# Mutating a nanobody against the methyltransferase RlmH

The starting design was a 119-residue nanobody modelled against the strands and neighbouring helices of RlmH, the 23S rRNA (pseudouridine(1915)-N(3))-methyltransferase of Proteiniclasticum. Nothing here was measured: every structure and every effect on binding is a prediction.

Target sequence: MLSIMIVTPKTALPSYYESASKEYIKRLKRYCTLSLQSYDDSISLENLLSGYYTIQVSTKGLPKDSVEFSQHLQELSLGGSSKIALLLDVPFDSDDSLSLSSLSLSPELSFVCMLEQLYRAFRIWNHEPYHK

Starting nanobody: QVQLQESGGGLVQAGGSLRLSCAASGIDDDFYNLAWYRQTPGKQRERIAIITLDGKPAYVDSVKGRFTISRDDAKNTMYLQMNSLIPEDTAVYYCNLEDPFSFLGKHFWGRGTQVTVSS

Here is the predicted structure of the unmutated complex.
């Protein structure tokens, strides 16, 4: 089972994004071990991310559609990367990059979108209905 | 209704070891972030160790290699093994759970346990 860490800057989540996030996290429990960490100054990113394959998620990353993202996760897993970190607007020299959208989104919406796209990627991977 | 209770603090000579425990109750979800903090008088409380849901530990440089965080999900308990203690480790140690999804990033704290390292 994959281990996935999502790392974000410390940010407050409005209650409506909190509810959506918790729903997708509940659905993701079937597919991965999900950890959510806010970036802060006390523990270095190098210590936090040691042993993870790191993907910077930003508008400047490599664009992928949902099928391509799902395929990338599958390829990482088959290549022996069982621990993946998705970095949302985090200043770190990562192994890889990804763009979910060319549009700038608020950090809170980007986080919810990351969860939704991760869930979609697992549905595609497992040939389960969700992706159209 | 999350409640945290630390134990295992005390007085120890430099070079010695202590094991702190944090018993948690009222945890209905398994996505809370778990951490140990410490506070010396007149300073801000600092996060010194975290453990992710998948069991990945991370530490501040000042304790890395000497302290080990672990968790026992069956007992709802988190541990901090502290080896090679130095007088600078003297502080009140706090167990922490964070709900990263609550408005303003809600934290739950234990009462703290005093660790005193004599020279």
């Amino acid at each position: 089972m994959l281990s996935i860490m999502i790392v974000t800057p410390k940010t407050a989540l409005p209650s409506y994004y909190e509810s959506a996030s918790k729903e997708y996290i509940k659905r993701l429990k079937r597919y991965c071990t999900l950890s959510l960490q806010s970036y802060d100054d006390s523990i270095s990113l190098e210590n936090l991310l040691s042993g993870y394959y790191t993907i910077q998620v930003s508008t400047k990353g490599l664009p992928k559609d949902s099928v391509e993202f799902s395929q990338h996760l599958q390829e990482l897993s088959l290549g022996g990367s069982s621990k993946i970190a998705l970095l949302l607007d985090v200043p770190f020299d990562s192994d890889d990059s990804l763009s979910l959208s060319s549009l700038s989104l608020s950090p809170e919406l980007s986080f919810v979108c990351m969860l939704e796209q991760l869930y979609r990627a697992f549905r595609i991977w497992n040939h389960e209905p969700y992706h159209k | 209704q999350v409640q945290l209770q630390e134990s295992g603090g005390g007085l120890v000579q430099a070079g010695g070891s202590l094991r702190l425990s944090c018993a948690a109750s009222g945890i209905d979800d398994d996505f809370y972030n778990l951490a140990w903090y410490r506070q010396t008088p007149g300073k801000q409380r600092e996060r010194i160790a975290i453990i992710t849901l998948d069991g990945k530990p991370a530490y501040v440089d000042s304790v890395k290699g000497r302290f080990t965080i672990s968790r026992d999900d069956a007992k709802n308990t988190m541990y901090l093994q502290m080896n090679s203690l130095i007088p600078e480790d003297t502080a009140v140690y706090y167990c922490n759970l964070e709900d990263p999804f609550s408005f303003l990033g809600k934290h739950f704290w234990g009462r703290g346990t005093q660790v005193t390292v004599s020279s």

Residues are numbered sequentially along each chain, not by an antibody scheme. In the binder's CDR1 loop, Asp30 formed a salt bridge with target Lys29, Phe31 rested on target Lys22 and Ile25, and Asn33 hydrogen-bonded to target Gln37 and the Leu36 backbone. CDR2 lay against the target's strands and, with nearby framework residues, reached target Ser42, Ile43 and Asn47. CDR3 set Phe101 into a largely hydrophobic patch that included target Leu13, Ile25, Leu36 and Phe111.

Each candidate was made by mutating the best design so far.

## Candidate 1: D54Y, F103Y and L104K

Introduced into the starting design, D54Y, F103Y and L104K produced a large loss in predicted binding. Binder Asp54 had hydrogen-bonded to target Ser3 and Tyr52, while in CDR3, Phe103 lay against target Pro14 and Leu104 grazed target Ala12. The candidate could not be placed reliably on the target. A bulky tyrosine may have disrupted the aspartate's bonds, but the three effects could not be separated.

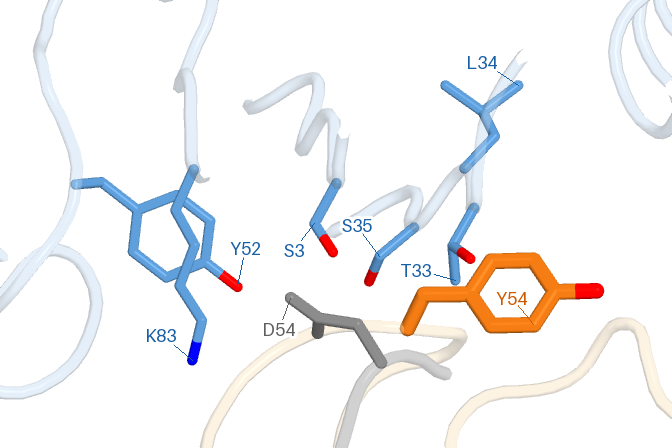
D54Y overlaid on the earlier pose near target Ser3 and Tyr52, with the old side chain gray, the new one orange and target residues blue. These views use one predicted model apiece and draw its polar contacts as dashes; some don't hold up in repeat predictions, and the text doesn't count them.

## Candidate 2: I50G and L104M

With I50G and L104M, the modelled association was much weaker than in the starting design. Ile50 in CDR2 had leaned on target Ile43, whereas binder Leu104 hardly reached the target. No dependable binding arrangement emerged. Glycine removes the side chain and loosens the backbone, making I50G the more plausible cause.

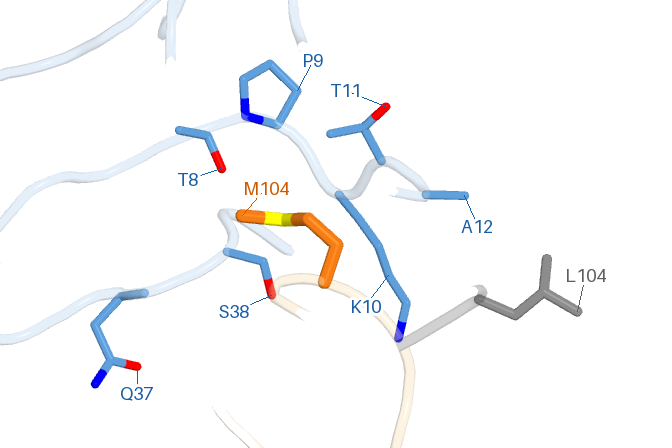
L104M overlaid on the earlier pose, near target Lys10, Thr11 and Ala12.

## Candidate 3: F31D and L53N

The predicted binding outlook for F31D and L53N was negative. In CDR1, Asp31 exchanged the ring's contacts with target Lys22 and Ile25 for a salt bridge to target Lys29. In CDR2, Asn53 hydrogen-bonded to the backbone of target Leu34, which leucine had only brushed. Polar groups must shed water to pair up, so the new bonds may not have repaid the lost hydrophobic contact.

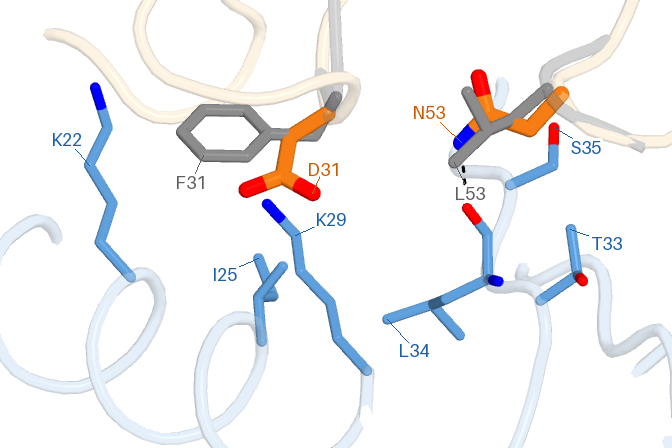
L53N and F31D with target Lys22, Ile25, Lys29 and Leu34.

## Candidate 4: D30Q and D54N

D30Q and D54N gave what was expected to be a far poorer binder than the starting design. Both replaced a carboxylate with a neutral amide, one facing target Lys29 and the other target Ser3 and Tyr52. The new contacts were uncertain, but glutamine cannot form a salt bridge, and asparagine generally accepts hydrogen bonds less strongly than aspartate.

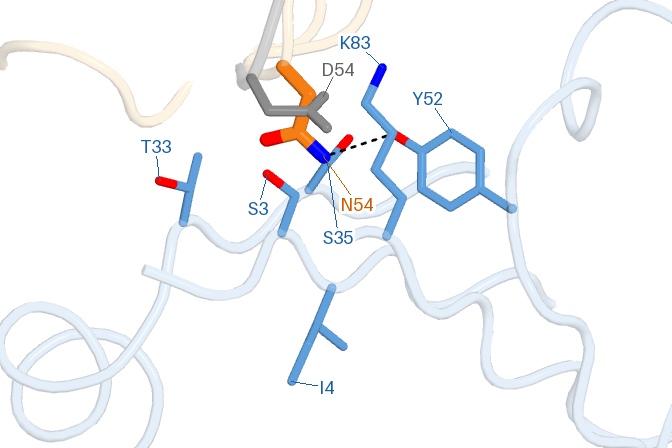
D54N with target Ser3, Thr33, Tyr52 and Lys83.

## Candidate 5: D54Y and E98R

The binder was changed by D54Y and E98R, and a severe impairment of computed binding followed. Tyrosine again displaced the aspartate bonded to target Ser3 and Tyr52, while E98R reversed a CDR3 charge lying just within reach of target Ser38. No convincing complex formed. The repeat cast suspicion on D54Y without isolating it.

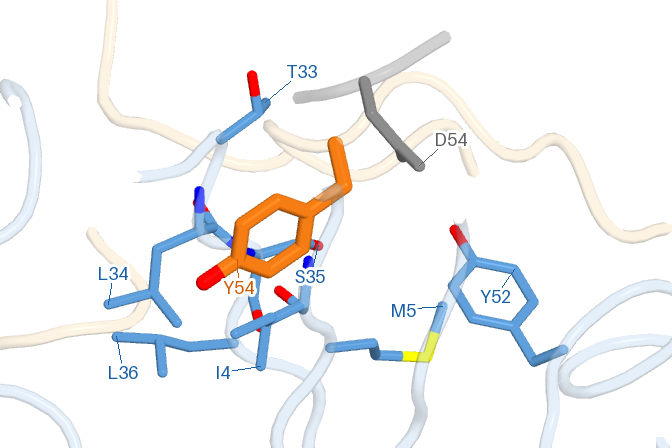
D54Y superimposed on the earlier pose, beside target Thr33, Ser35 and Tyr52.

## Candidate 6: L53F and F101I

Between the starting design and the candidate carrying L53F and F101I, the better predicted binder was the starting design, by far. Binder Leu53 had skimmed target residues 33 to 35, and binder Phe101 had filled the patch around target Ile25 and Leu36. The candidate's placement was unresolved. Isoleucine may have covered that patch poorly, or the new CDR2 ring may have crowded the strand.

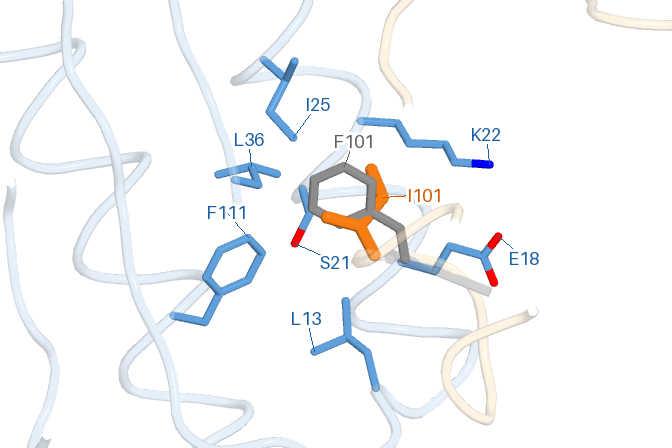
F101I among target Leu13, Lys22, Ile25, Leu36 and Phe111.

## Candidate 7: N33T, A58V and F101Y

Introduced together, N33T, A58V and F101Y produced a loss in predicted binding. No reliable complex showed the new contacts. Threonine may have been too short to reproduce the bonds from binder Asn33 to target Leu36 and Gln37. However, valine also added bulk near target Ile43 and Leu48, and tyrosine brought a hydroxyl to the hydrophobic patch, so the cause remained open.

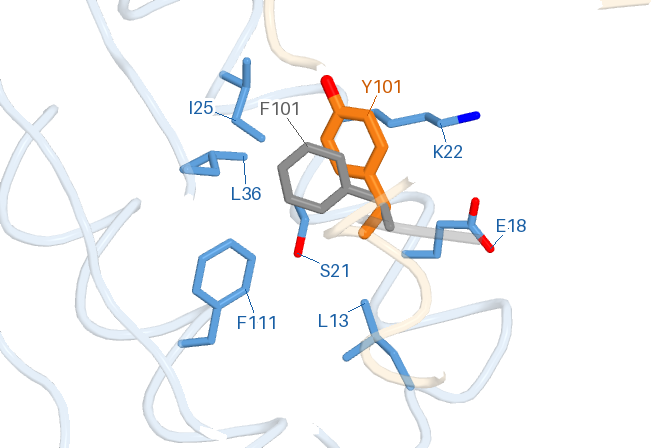
F101Y with target Glu18, Lys22, Ile25 and Leu36.

## Candidate 8: Y59L and F103L

With Y59L and F103L, modelled binding was about as strong as in the starting design, which was retained. Binder residue 59 kept its hydrogen bond to target Asn47, a backbone interaction that needs no particular side chain. Binder Leu103 still met target Pro14 and added Leu13, suggesting that another hydrophobic group could stand in for the ring.

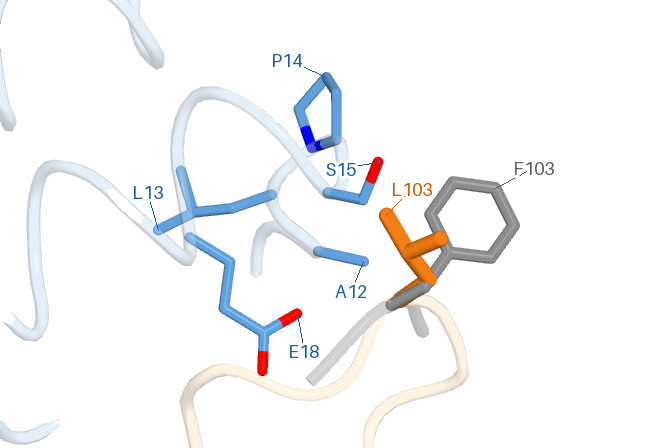
F103L beside target Leu13 and Pro14.

## Candidate 9: D54E and F101Y

For D54E and F101Y, the computed binding outlook was strongly negative, and no trustworthy placement was found. Glutamate kept the charge facing target Ser3 and Tyr52, but its extra methylene may have misaligned the hydrogen bonds. The accompanying tyrosine, at the patch around target Ile25, left that reading tentative.

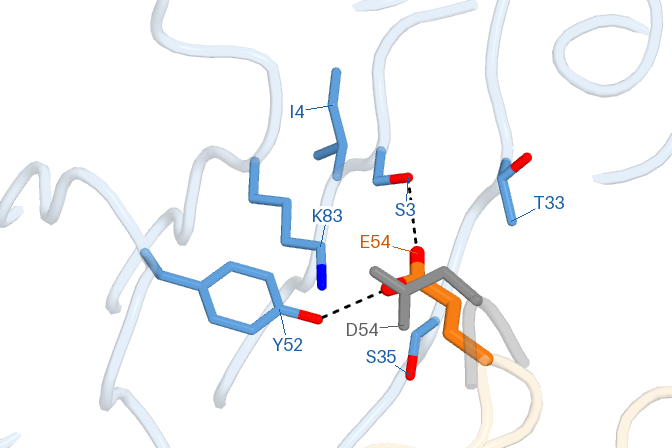
D54E with target Ser3, Thr33 and Tyr52.

## Candidate 10: K56H

K56H gave what was expected to be a far better binder than the starting design. Lys56 in CDR2 had hydrogen-bonded to the backbone of target Asn47 and Ser50. Histidine bonded instead to the backbone of target Leu48 and stayed against target Tyr52, while binder Ile50 gained contact with that same leucine. A compact ring probably suited this site because it can both pack and hydrogen-bond, with less flexibility to lose than lysine. This became the best design so far.

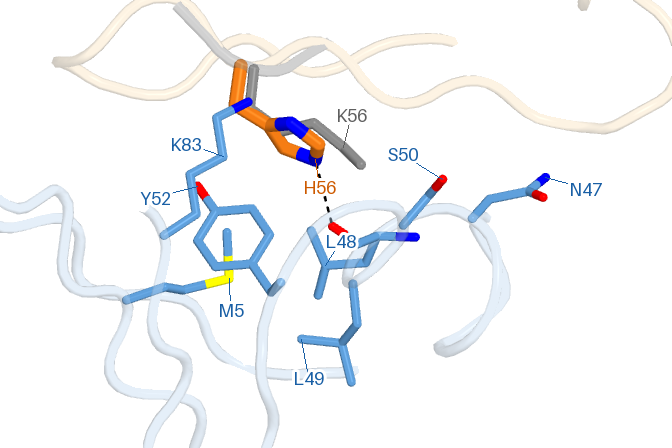
K56H with target Asn47, Leu48, Ser50 and Tyr52.

## Candidate 11: N33Y and E98M

The K56H design was changed by N33Y and E98M, and predicted binding was greatly impaired. Binder Asn33 had bonded to target Gln37 and the Leu36 backbone, whereas binder Glu98 was marginal to the interface. The new arrangement was uncertain, but a large ring would plausibly fit badly where a small amide had approached the strand.

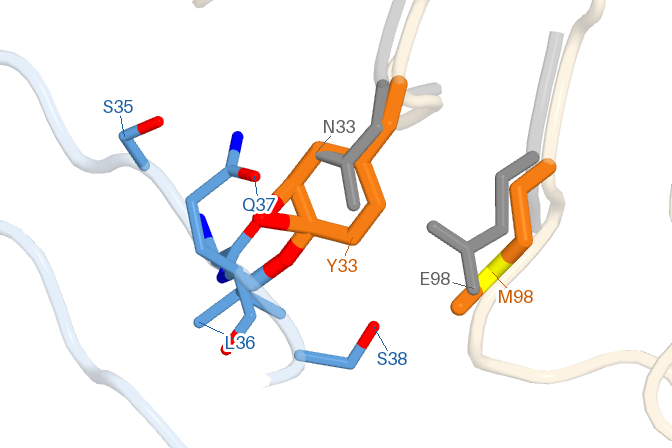
N33Y and E98M along target Ser35, Leu36, Gln37 and Ser38.

## Candidate 12: D54M

Of the best design so far and its D54M variant, the former was much the better binder in the prediction. Binder Asp54 had bonded to target Ser3 and nestled against target Thr33; with methionine, no credible complex remained. This single mutation isolated the position. Together with the tyrosine, asparagine and glutamate candidates, it suggested a need for both short reach and negative charge.

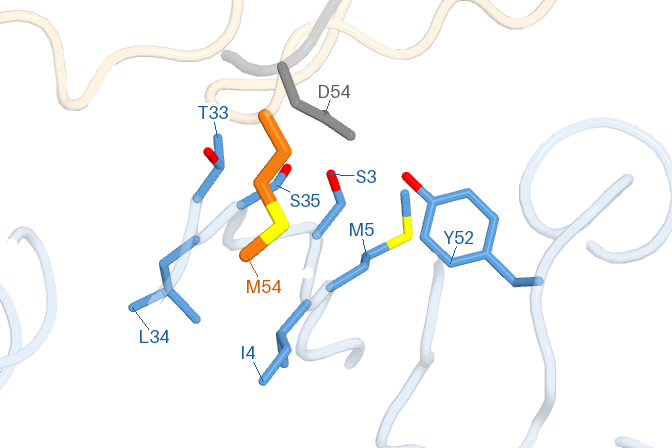
D54M overlaid on the earlier pose, near target Ser3, Thr33 and Tyr52.

## Candidate 13: T52L and S102N

Introduced into the K56H design, T52L and S102N produced a gain in predicted binding. Leu52 in CDR2 kept threonine's contact with target Ser35 and extended to Gln37, although binder Ile50 lost touch with target Leu48. Residue 102 in CDR3 made no lasting contact in either form. Broader coverage of the strand by leucine was thus the likelier explanation, though it was not tested alone. Both mutations were carried forward.

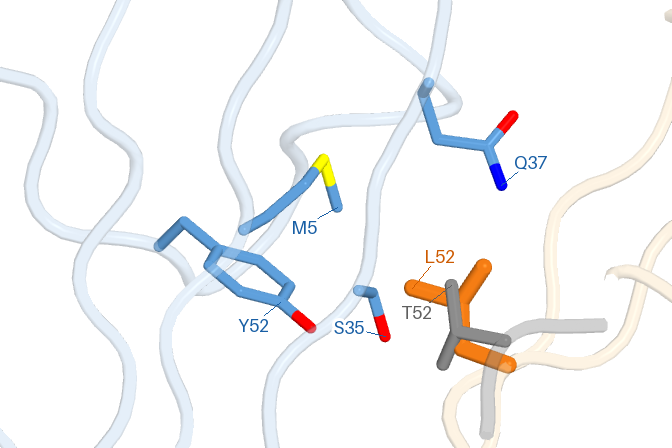
T52L with target Met5, Ser35, Gln37 and Tyr52.

## Candidate 14: L52E, Y59L and D99E

With L52E, Y59L and D99E, computed binding was far weaker than in the best design so far, and the interface could not be defined. Glutamate put a charge where binder Leu52 had covered target Ser35 and Gln37, and D99E lengthened an acidic side chain already close to target Glu18. Either seemed a likelier cause than Y59L, which had appeared in a neutral candidate.

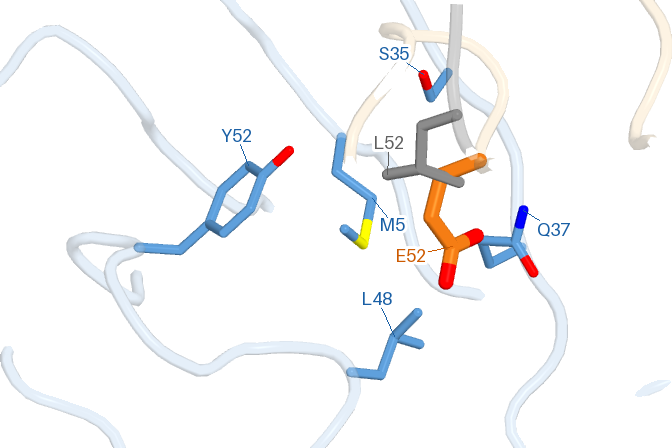
L52E superimposed on the earlier pose, by target Ser35 and Gln37.

## Candidate 15: F31W, L53F and Y59K

The predicted outlook for F31W, L53F and Y59K was far poorer binding. Binder Phe31 had by now settled against target Ile25, Leu34 and Leu36, with binder Leu53 lightly touching the same strand. Enlarging both may have overcrowded it, though no reliable structure confirmed this. Y59K also added a charge where the binder's backbone had bonded to target Asn47.

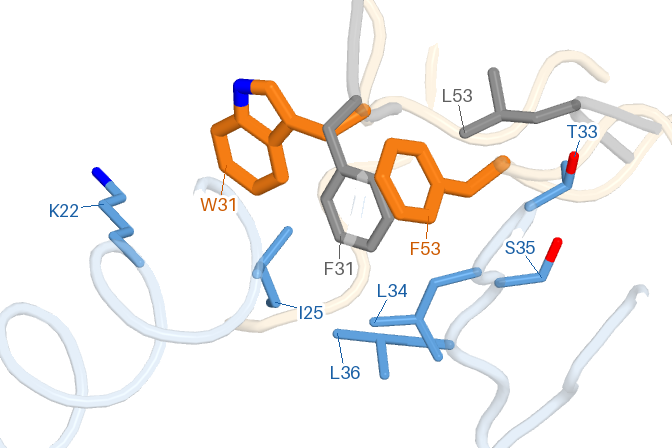
L53F and F31W overlaid on the earlier pose, with target Ile25, Leu34 and Leu36.

## Candidate 16: G105P

G105P left the binder predicted to be on par with the best design so far, and was not kept. Neither residue at this CDR3 position engaged the target steadily. Binder Phe103 traded target Lys10 for Leu13, and binder Leu52 lost target Gln37, so proline apparently shifted contacts without net benefit.

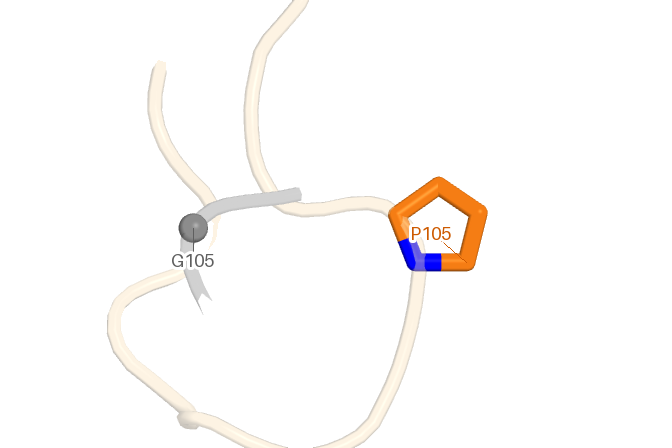
G105P with the old binder laid onto the new pose and no target residue near enough to draw.

## Candidate 17: F101Y, N102P and L104F

The binder was changed by F101Y, N102P and L104F, and modelled binding was enhanced. Its Tyr101 kept target Lys22 and Ile25 but gave up Glu18, Ser21 and Leu36. Its Phe104 lay against target Lys10, Leu36, Gln37 and Ser38, where leucine had only grazed Lys10. Binder Pro102 and Phe103 both gained target Leu13.

In exchange, binder Phe103 left target Lys10, binder Leu52 left target Gln37, and binder Asp54 lost a hydrogen bond to target Tyr52. Spreading hydrophobic contact along CDR3 probably outweighed these losses. All three mutations were kept, but none could be credited alone, and F101Y had earlier appeared in two poorer candidates.

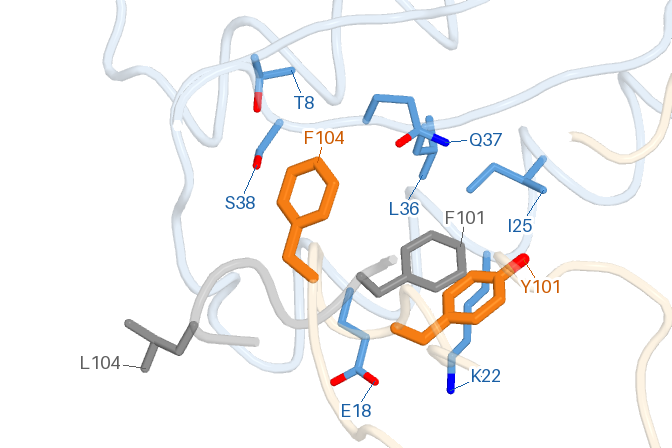
F101Y and L104F with target Lys22, Ile25, Leu36, Gln37 and Ser38.

## The resulting design

Candidate 17 was the best overall. It differed from the start by T52L, K56H, F101Y, S102P and L104F, and was predicted to bind far better, with a confidently modelled interface.

Final nanobody: QVQLQESGGGLVQAGGSLRLSCAASGIDDDFYNLAWYRQTPGKQRERIAIILLDGHPAYVDSVKGRFTISRDDAKNTMYLQMNSLIPEDTAVYYCNLEDPYPFFGKHFWGRGTQVTVSS

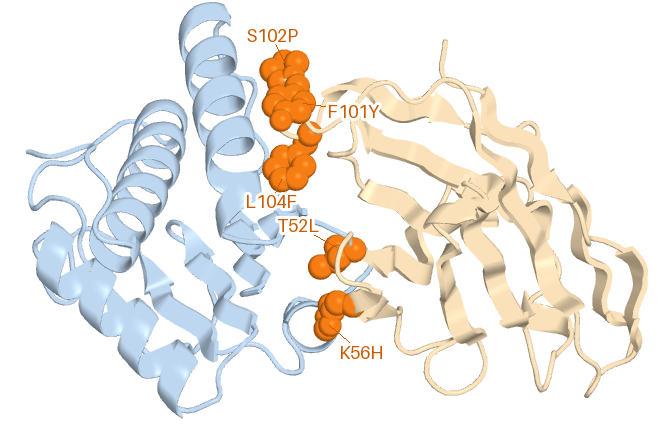
The whole final complex, with the target pale blue, the binder pale orange and side chains that differ from the start as orange spheres.

## What this target wants from a binder

The predictions spoke most clearly about CDR2, where single mutations favored aspartate at binder position 54, facing target Ser3, and histidine at 56, beside target Leu48 and Tyr52. In the final complex that histidine also hydrogen-bonded to target Lys83. Combined mutations gave more tentative support to aliphatic side chains at binder positions 50 and 52.

In CDR1, the favored designs kept acidic residues near target Lys29, phenylalanine at 31 against target Ile25, and a small amide at 33 for the strand at target Leu36 and Gln37. In CDR3, the predictions favored aromatic rings at 101, 103 and 104 with proline at 102, as a group covering target Leu13, Ile25, Leu36 and Phe111. Framework Arg47, Val60, Asp61 and Lys64 met the target between Asp41 and Asn47 but were never varied.

The predictions argued against replacing binder Asp54 and, less directly, against removing the side chain at 50, placing acids at 31 or 52, or adding bulk at 31, 33 or 53. Overall, they favored compact polar groups at the hydrogen-bonding sites, with broad hydrophobic coverage alongside.